# Mutating a minibinder against a putative aldolase

A leucine at the end of a helix, with a histidine and an arginine one turn away, marks a patch on our target, a putative 4-hydroxy-4-methyl-2-oxoglutarate aldolase. A 72-residue minibinder is modelled with two helices lying across this patch.

Target sequence: MSGLADWDTPALSNALRRAGVAQSRTDGSIQRISGGSLLGTAVTATMRAREPGEDGVPVADLHRAVLAVEGPVAVVVQDVDEVPGAGAFLGEVNGTLLDALGISGFVTNGRVRDEPDLRGMGFAVHAAGLCVARAHMRLTAVGVPVRVGGLPVTPGDLLHGDQHGVLRIPPETASRLPALAEEIRAEEQAIVAWARSSDFTPAGLLELKRVRH

Starting binder: SRTEEEKEELEELFEEEFLALILRMARKKRRFRENGGDRNSEEYRELVRRYRRRLRAFFEDYDREIEEIEER

Backbone model:
Amino acid sequence: MSGLADWDTPALSNALRRAGVAQSRTDGSIQRISGGSLLGTAVTATMRAREPGEDGVPVADLHRAVLAVEGPVAVVVQDVDEVPGAGAFLGEVNGTLLDALGISGFVTNGRVRDEPDLRGMGFAVHAAGLCVARAHMRLTAVGVPVRVGGLPVTPGDLLHGDQHGVLRIPPETASRLPALAEEIRAEEQAIVAWARSSDFTPAGLLELKRVRH
Amino acid sequence: SRTEEEKEELEELFEEEFLALILRMARKKRRFRENGGDRNSEEYRELVRRYRRRLRAFFEDYDREIEEIEER
Repeated sequence: MSGLADWDTPALSNALRRAGVAQSRTDGSIQRISGGSLLGTAVTATMRAREPGEDGVPVADLHRAVLAVEGPVAVVVQDVDEVPGAGAFLGEVNGTLLDALGISGFVTNGRVRDEPDLRGMGFAVHAAGLCVARAHMRLTAVGVPVRVGGLPVTPGDLLHGDQHGVLRIPPETASRLPALAEEIRAEEQAIVAWARSSDFTPAGLLELKRVRH
Repeated sequence: SRTEEEKEELEELFEEEFLALILRMARKKRRFRENGGDRNSEEYRELVRRYRRRLRAFFEDYDREIEEIEER
């Protein structure tokens, strides 16, 4: 049976709906800047950049948290400035360090920089966009609950991301999702094949809509 | 104080050694790519896992040394 990585986020979203499970995902304020798909365990942090402050924590705290996870990691950084995006945590230097640590993805409601360098790295980048500077960038906490693009993330959450956005996969449901996605795919292919055939009727369409809810 | 001086000296050495490990990893990744290596291969994943273990051990050593200094 195919695992989570074989399905895109719309397919997994539909599978969650069929499972009767509430779903959480990023809104359109966050877009994939670079890289491919993301599947990983969340390691979280907060940052500020707009104004100077003495509330910084060492970036090494983030590196330690990443290294403590045995599998693929999604680093999630909430920019907690009142207006996010004044300065980037993720650029060439921090990106090179995280790439060396082997993360699978980086997600922020803030902005990133050095896009050409980020494209050369081995992880996906989701952000609100690009910015010029690091400004007064500092991490302000590691290992705390965060919210990015409307998606609440707690350390240890399983995240799946692609060009559509980032979706949280509930751990108790994760093993059921590939089979549910396959069922839905088969049903949708049958509808598409029927809709393209000479057998298409208004009455049949109404019946199919009733079954799908 | 002397305790704070010892911690500052250790932090400087830690930063130098951490950067050296990162540079070595970057050179290994560059050579892998230049030799036609596939970043989706098991060989590449094992390279990443090996360096992750070395970095984890490095931080564990650093934390132990800081704790020893603080306990004096």

That leucine is the target's L67, and it faces the binder's second helix. The first helix reaches target residues H63, L97, D99 and A100. All structures and outcomes here come from computational prediction of the interface, with nothing measured in a lab. Each round mutates the baseline, meaning the best design so far.

## Round 1: R52V and D63W

Do R52V and D63W make a better binder? No, the prediction is a worse one.

In helix 2, R52 hydrogen-bonds to the target's backbone at V66, V69 and L101, while D63 forms a salt bridge with target R64. Neither replacement can supply those interactions, and the variant has no reliable modelled placement. Either loss could be responsible, and both mutations are dropped.

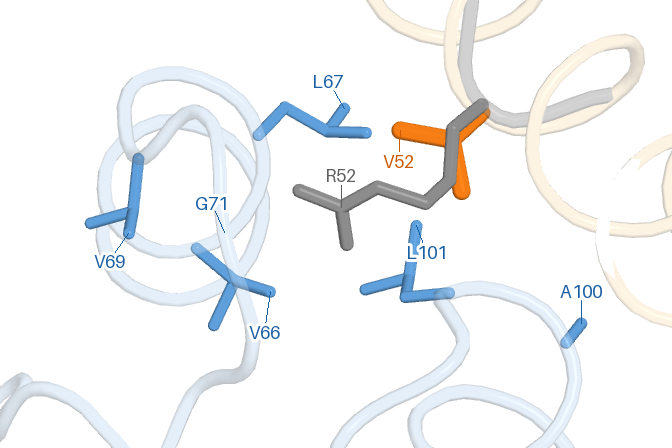
R52V laid onto the earlier pose, with the old side chain gray, the new one orange, and target residues including V66, L67, V69 and L101 blue. These views use one predicted model apiece and draw its polar contacts as dashes; the description keeps to bonds found in a majority of the models.

## Round 2: N35A, R39I, R52P and A57Q

Which way does binding move with N35A, R39I, R52P and A57Q? Downward: predicted binding deteriorates.

Binder residues N35 and A57 have no steady target contact, and loop residue R39 only grazes the surface. R52P is the likeliest culprit, since proline removes arginine's hydrogen bonds and tends to disrupt helices. No convincing complex emerges to check this against, and the baseline stays.

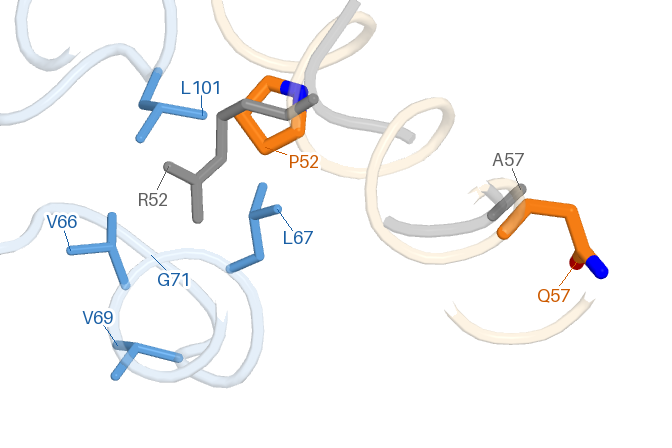
R52P and A57Q, shown with target residues V66, L67, V69 and L101.

## Round 3: F18Y, R52K, R56M and Y62H

Is the variant with F18Y, R52K, R56M and Y62H worse than the baseline? No, their predicted binding is comparable.

Y18 keeps its ring against target H63 and adds a hydrogen bond to it. K52 and M56 lose the arginines' backbone bonds but rest against target L67, while position 62 remains peripheral. Gains may offset losses, or lysine's positive charge may suffice at 52. None is carried forward.

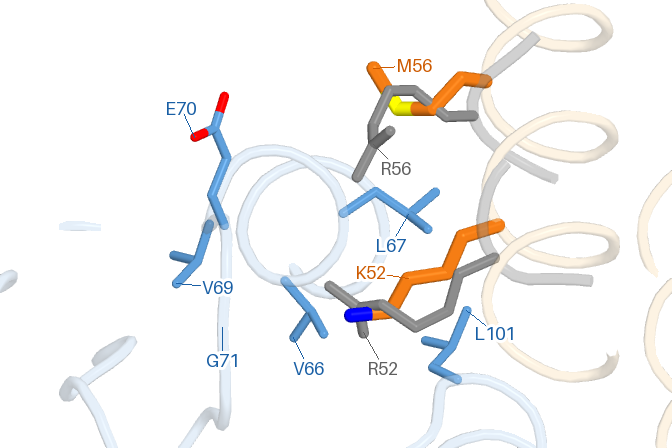
R52K and R56M, with target residues V66, L67, V69 and L101.

## Round 4: I22V

Does I22V help the binder stick? No, predicted binding stays roughly where it was.

The shorter helix 1 side chain keeps target L97 and trades A100 for T96. Elsewhere, binder residues R39 and L55 gain contacts, while R52 loses its bond to target V66. The rearrangement seems to even out, and I22 stays.

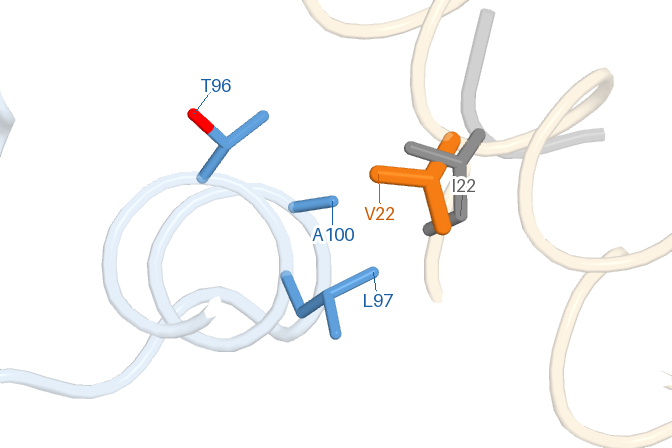
I22V beside target residues T96, L97 and A100.

## Round 5: V48L and F59R

Do V48L and F59R improve the binder? No, it is predicted to be worse.

In helix 2, V48 hardly reaches target G102, whereas F59 lies against target R64 and L67. Arginine at 59 would replace a hydrophobic ring with a positive charge beside another positive charge. That is a plausible cause, though the variant's placement is uncertain. Neither mutation is kept.

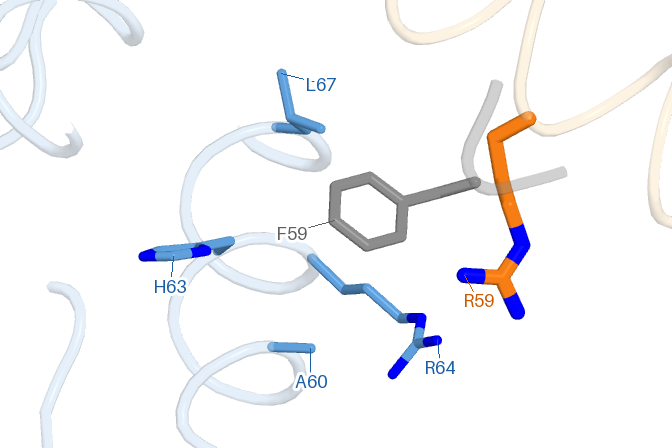
F59R with target residues A60, H63, R64 and L67.

## Round 6: L55A

In which direction does L55A shift binding? Upward: modelled binding improves.

This helix 2 position touches target L67 both as leucine and as alanine, so the contacts do not explain the gain. L55A joins the baseline.

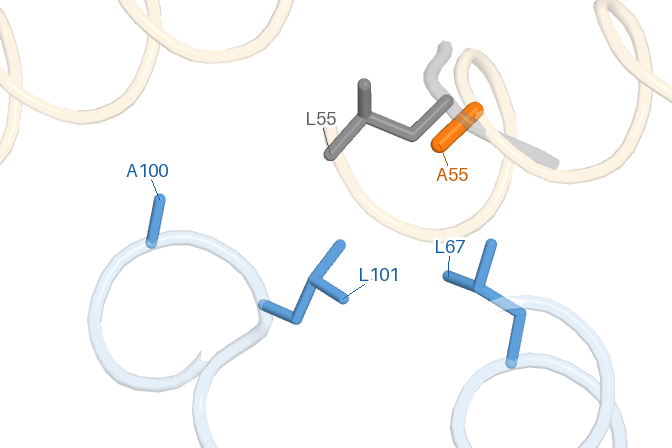
L55A near target residues L67, A100 and L101.

## Round 7: M25V and F59E

Do M25V and F59E leave binding weaker than the baseline's? Yes, far weaker in the prediction.

The binder's M25 rests on target A100, and its F59 now covers target A60, R64 and L67. Glutamate might in principle pair with that arginine, but it lacks the ring's broad nonpolar face. Valine also has less reach than methionine and suits helices less well. No dependable pose results, and both are discarded.

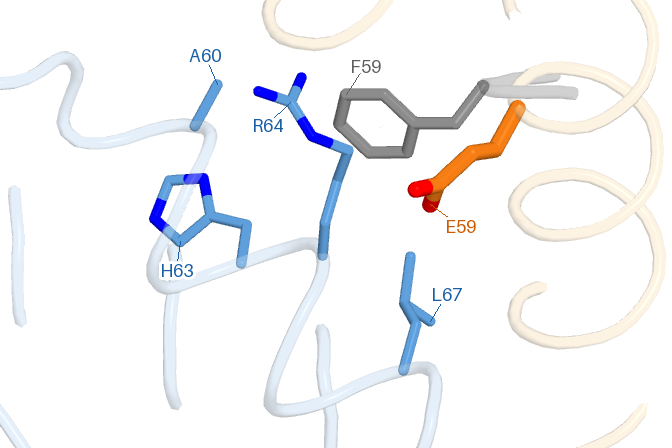
F59E with target residues A60, H63, R64 and L67.

## Round 8: M25I and R52M

Does the binder hold on better with M25I and R52M? No, binding is expected to worsen.

Methionine at 52 could still lie against target L67, but its side chain has no charge and cannot donate hydrogen bonds. M25I meanwhile puts a branched residue opposite target A100. With the complex unresolved and the mutations paired, blame is uncertain. The baseline holds.

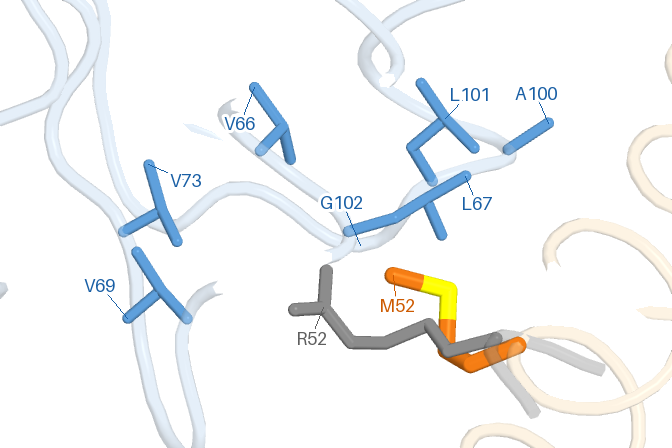
R52M among target residues V66, L67, V69 and L101.

## Round 9: K29R and F59K

Do K29R and F59K make a better binder? No, a far worse one is predicted.

K29 in helix 1 bonds to both the backbone and the acidic side chain of target D99, and arginine preserves its charge. F59K is chemically more drastic, removing the ring and placing a cation near target R64. It is the stronger suspect, although no trustworthy pose confirms this. Both are left behind.

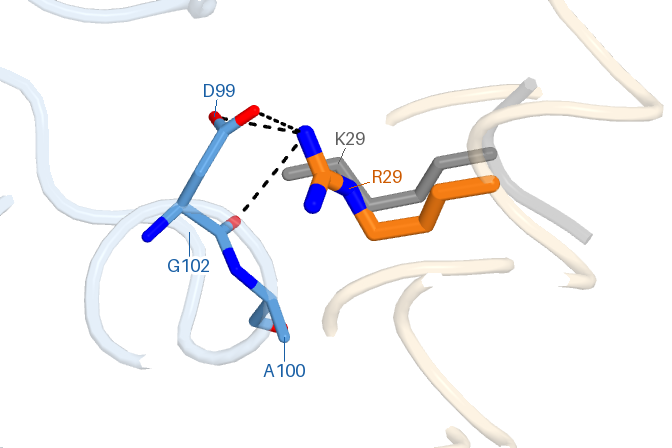
K29R near target residues D99, A100 and G102.

## Round 10: I22A and F58M

Which way do I22A and F58M move binding? Sharply upward, according to the prediction.

I22 touches target L97 and L101, while A22 meets T96 and L97. Position 58 has no steady target contact in either form. Elsewhere, binder F18 gains target L97 and L101, binder F59 gains H63, and binder A55 loses L67. A smaller residue at 22 may let the rings settle closer, but F58M could also alter the binder's internal packing. Both enter the baseline.

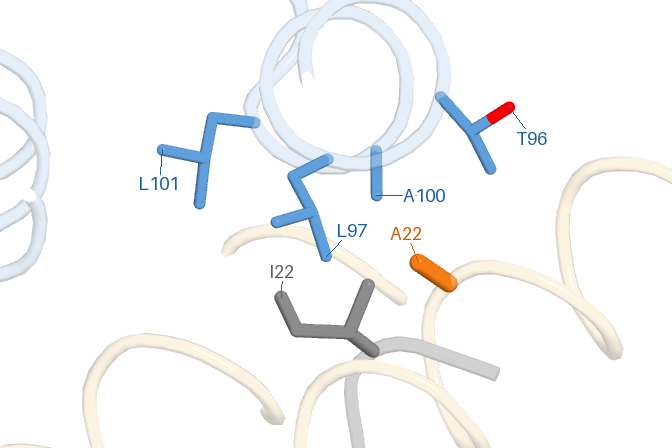
I22A with target residues T96, L97, A100 and L101.

## Round 11: A26H and K29L

Is the A26H and K29L variant worse than the baseline? No, it is predicted to bind better.

Where A26 has no steady contact, histidine reaches from helix 1 to target T96, D99 and A100, hydrogen-bonding to D99. L29 gives up lysine's salt bridge and leans on target A100. The binder's R33 takes over that bridge to D99 and also meets target G120 and G122, while F18 and A22 shed some packing. The new polar network plausibly outweighs the losses, and both mutations are kept.

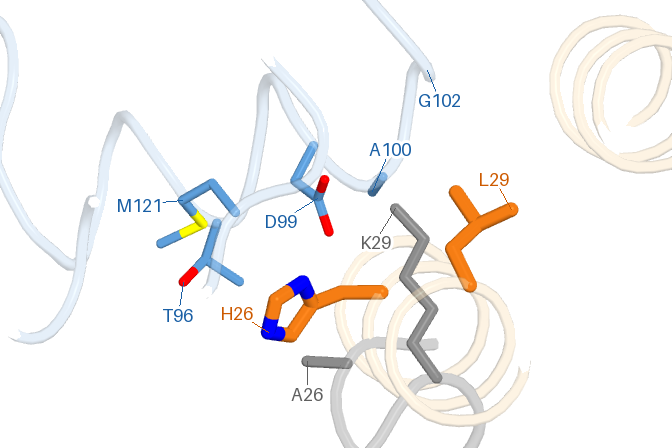
A26H and K29L with target residues T96, D99, A100 and M121.

## Round 12: V48T

Does V48T make the binder stick better? No, computed binding is about the same.

Threonine resembles valine in shape and sits against target G102 just as valine now does, with no new bond to the target from its hydroxyl. Binder H26 picks up target M121 to no clear benefit. V48 remains.

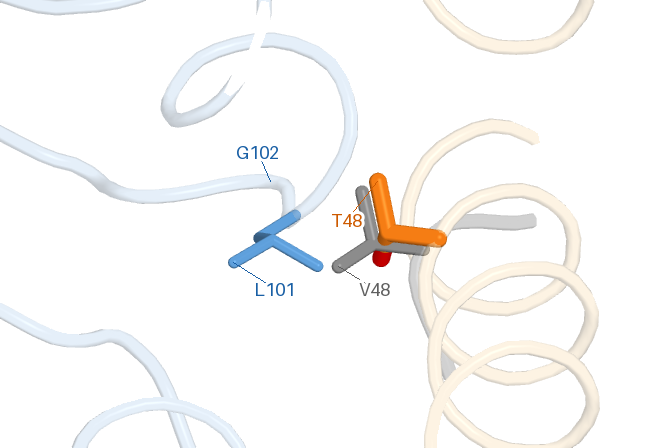
V48T beside target residues L101 and G102.

## Round 13: L19N, R30K, R39K and A55L

Do L19N, R30K, R39K and A55L improve the binder? Yes, they are predicted to.

Positions 19 and 30 only brush the target before and after. In the loop, K39 keeps arginine's hydrogen bond to the backbone of target G122 but loses the packing there. Restoring L55 adds target L101 alongside L67. Binder H26 also gains target M121, while L29 loosens from A100.

The extra leucine contact may help, but alanine fares better when tested alone in round 6, so no single mutation earns the credit. All four are carried forward.

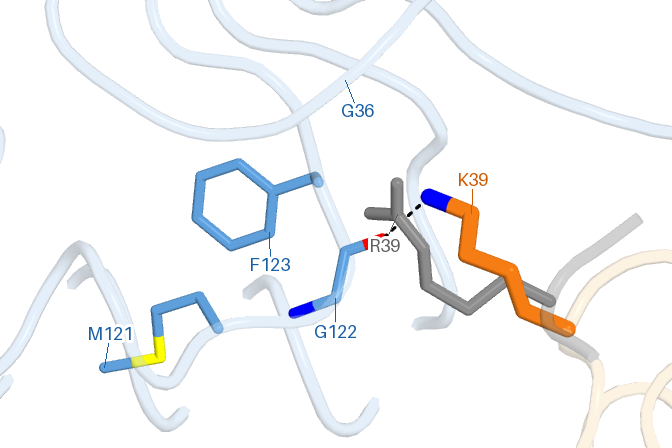
R39K with target residues G36, M121, G122 and F123.

## Round 14: L29D and R33Y

Where do L29D and R33Y take binding? Steeply downward in the prediction.

L29 only skims target D99, but aspartate puts a like charge close to it. Y33 loses arginine's salt bridge to D99 and its bond to target G120, leaving faint contact with M121. Binder H26 also stops packing against D99. Together, the mutations appear to exchange attraction for repulsion, and neither is kept.

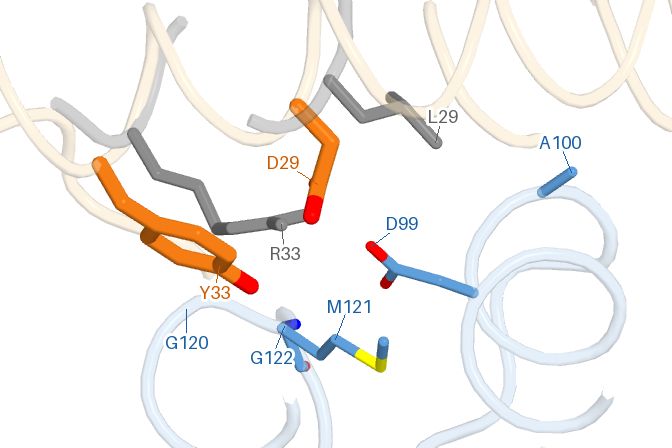
R33Y and L29D with target residues D99, G120, M121 and G122.

## Round 15: R52F and Y62E

Is binding worse with R52F and Y62E than with the baseline? Yes, it is predicted to be far worse.

Phenylalanine cannot reproduce R52's hydrogen bonds to the target backbone at V66, V69 and L101. Binder Y62 scarcely meets target R64, which points to R52F as the likelier cause, though the variant cannot be placed with confidence. The baseline is unchanged.

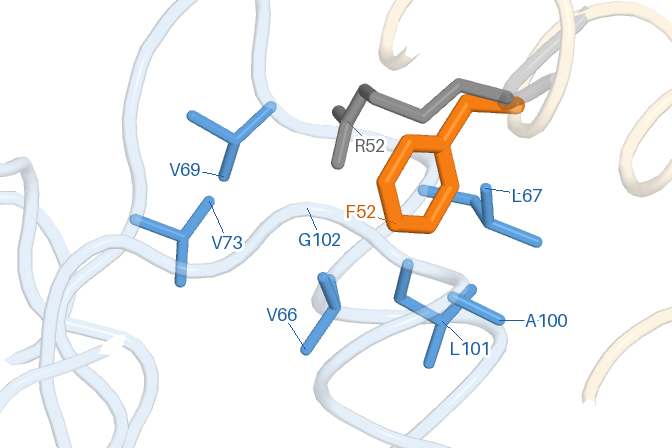
R52F laid onto the earlier pose, with target residues V66, L67, V69 and L101.

## What this target wants

The best design comes from round 13 and is predicted to bind far better than the start, with a confidently modelled interface. It carries L19N, I22A, A26H, K29L, R30K, R39K and F58M.

Final binder: SRTEEEKEELEELFEEEFNALALRMHRKLKRFRENGGDKNSEEYRELVRRYRRRLRAMFEDYDREIEEIEER

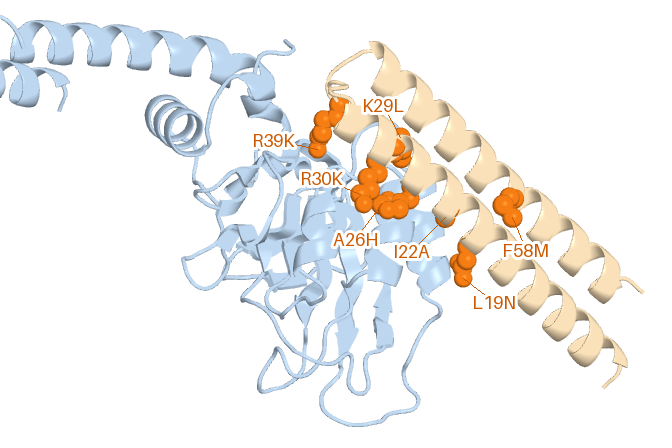
The final complex, with the target pale blue, the binder pale orange and side chains that differ from the start as orange spheres.

The predictions favor hydrophobic cover around the target's L67. The binder's aromatic F59 spans target A60, H63, R64 and L67, its F18 meets H63, and its L55 touches L67 and L101. Alanine works at binder position 22, at least alongside M58, while the best size at 55 is unsettled.

Around that core, they favor long, positively charged hydrogen-bond donors facing the target's backbone: R52 at V66, V69 and L101, R56 at L67, and K39 at G122. The target's charges have partners too, with D99 held by binder H26 and R33, and R64 paired with binder D63.

They argue against charged residues at 59, and against an acid at 29 combined with the loss of R33. Every variant with an uncharged residue at 52 also fares worse, while the one with lysine holds level. All these warnings come from combined mutations, so each is an inference about which chemistry to preserve.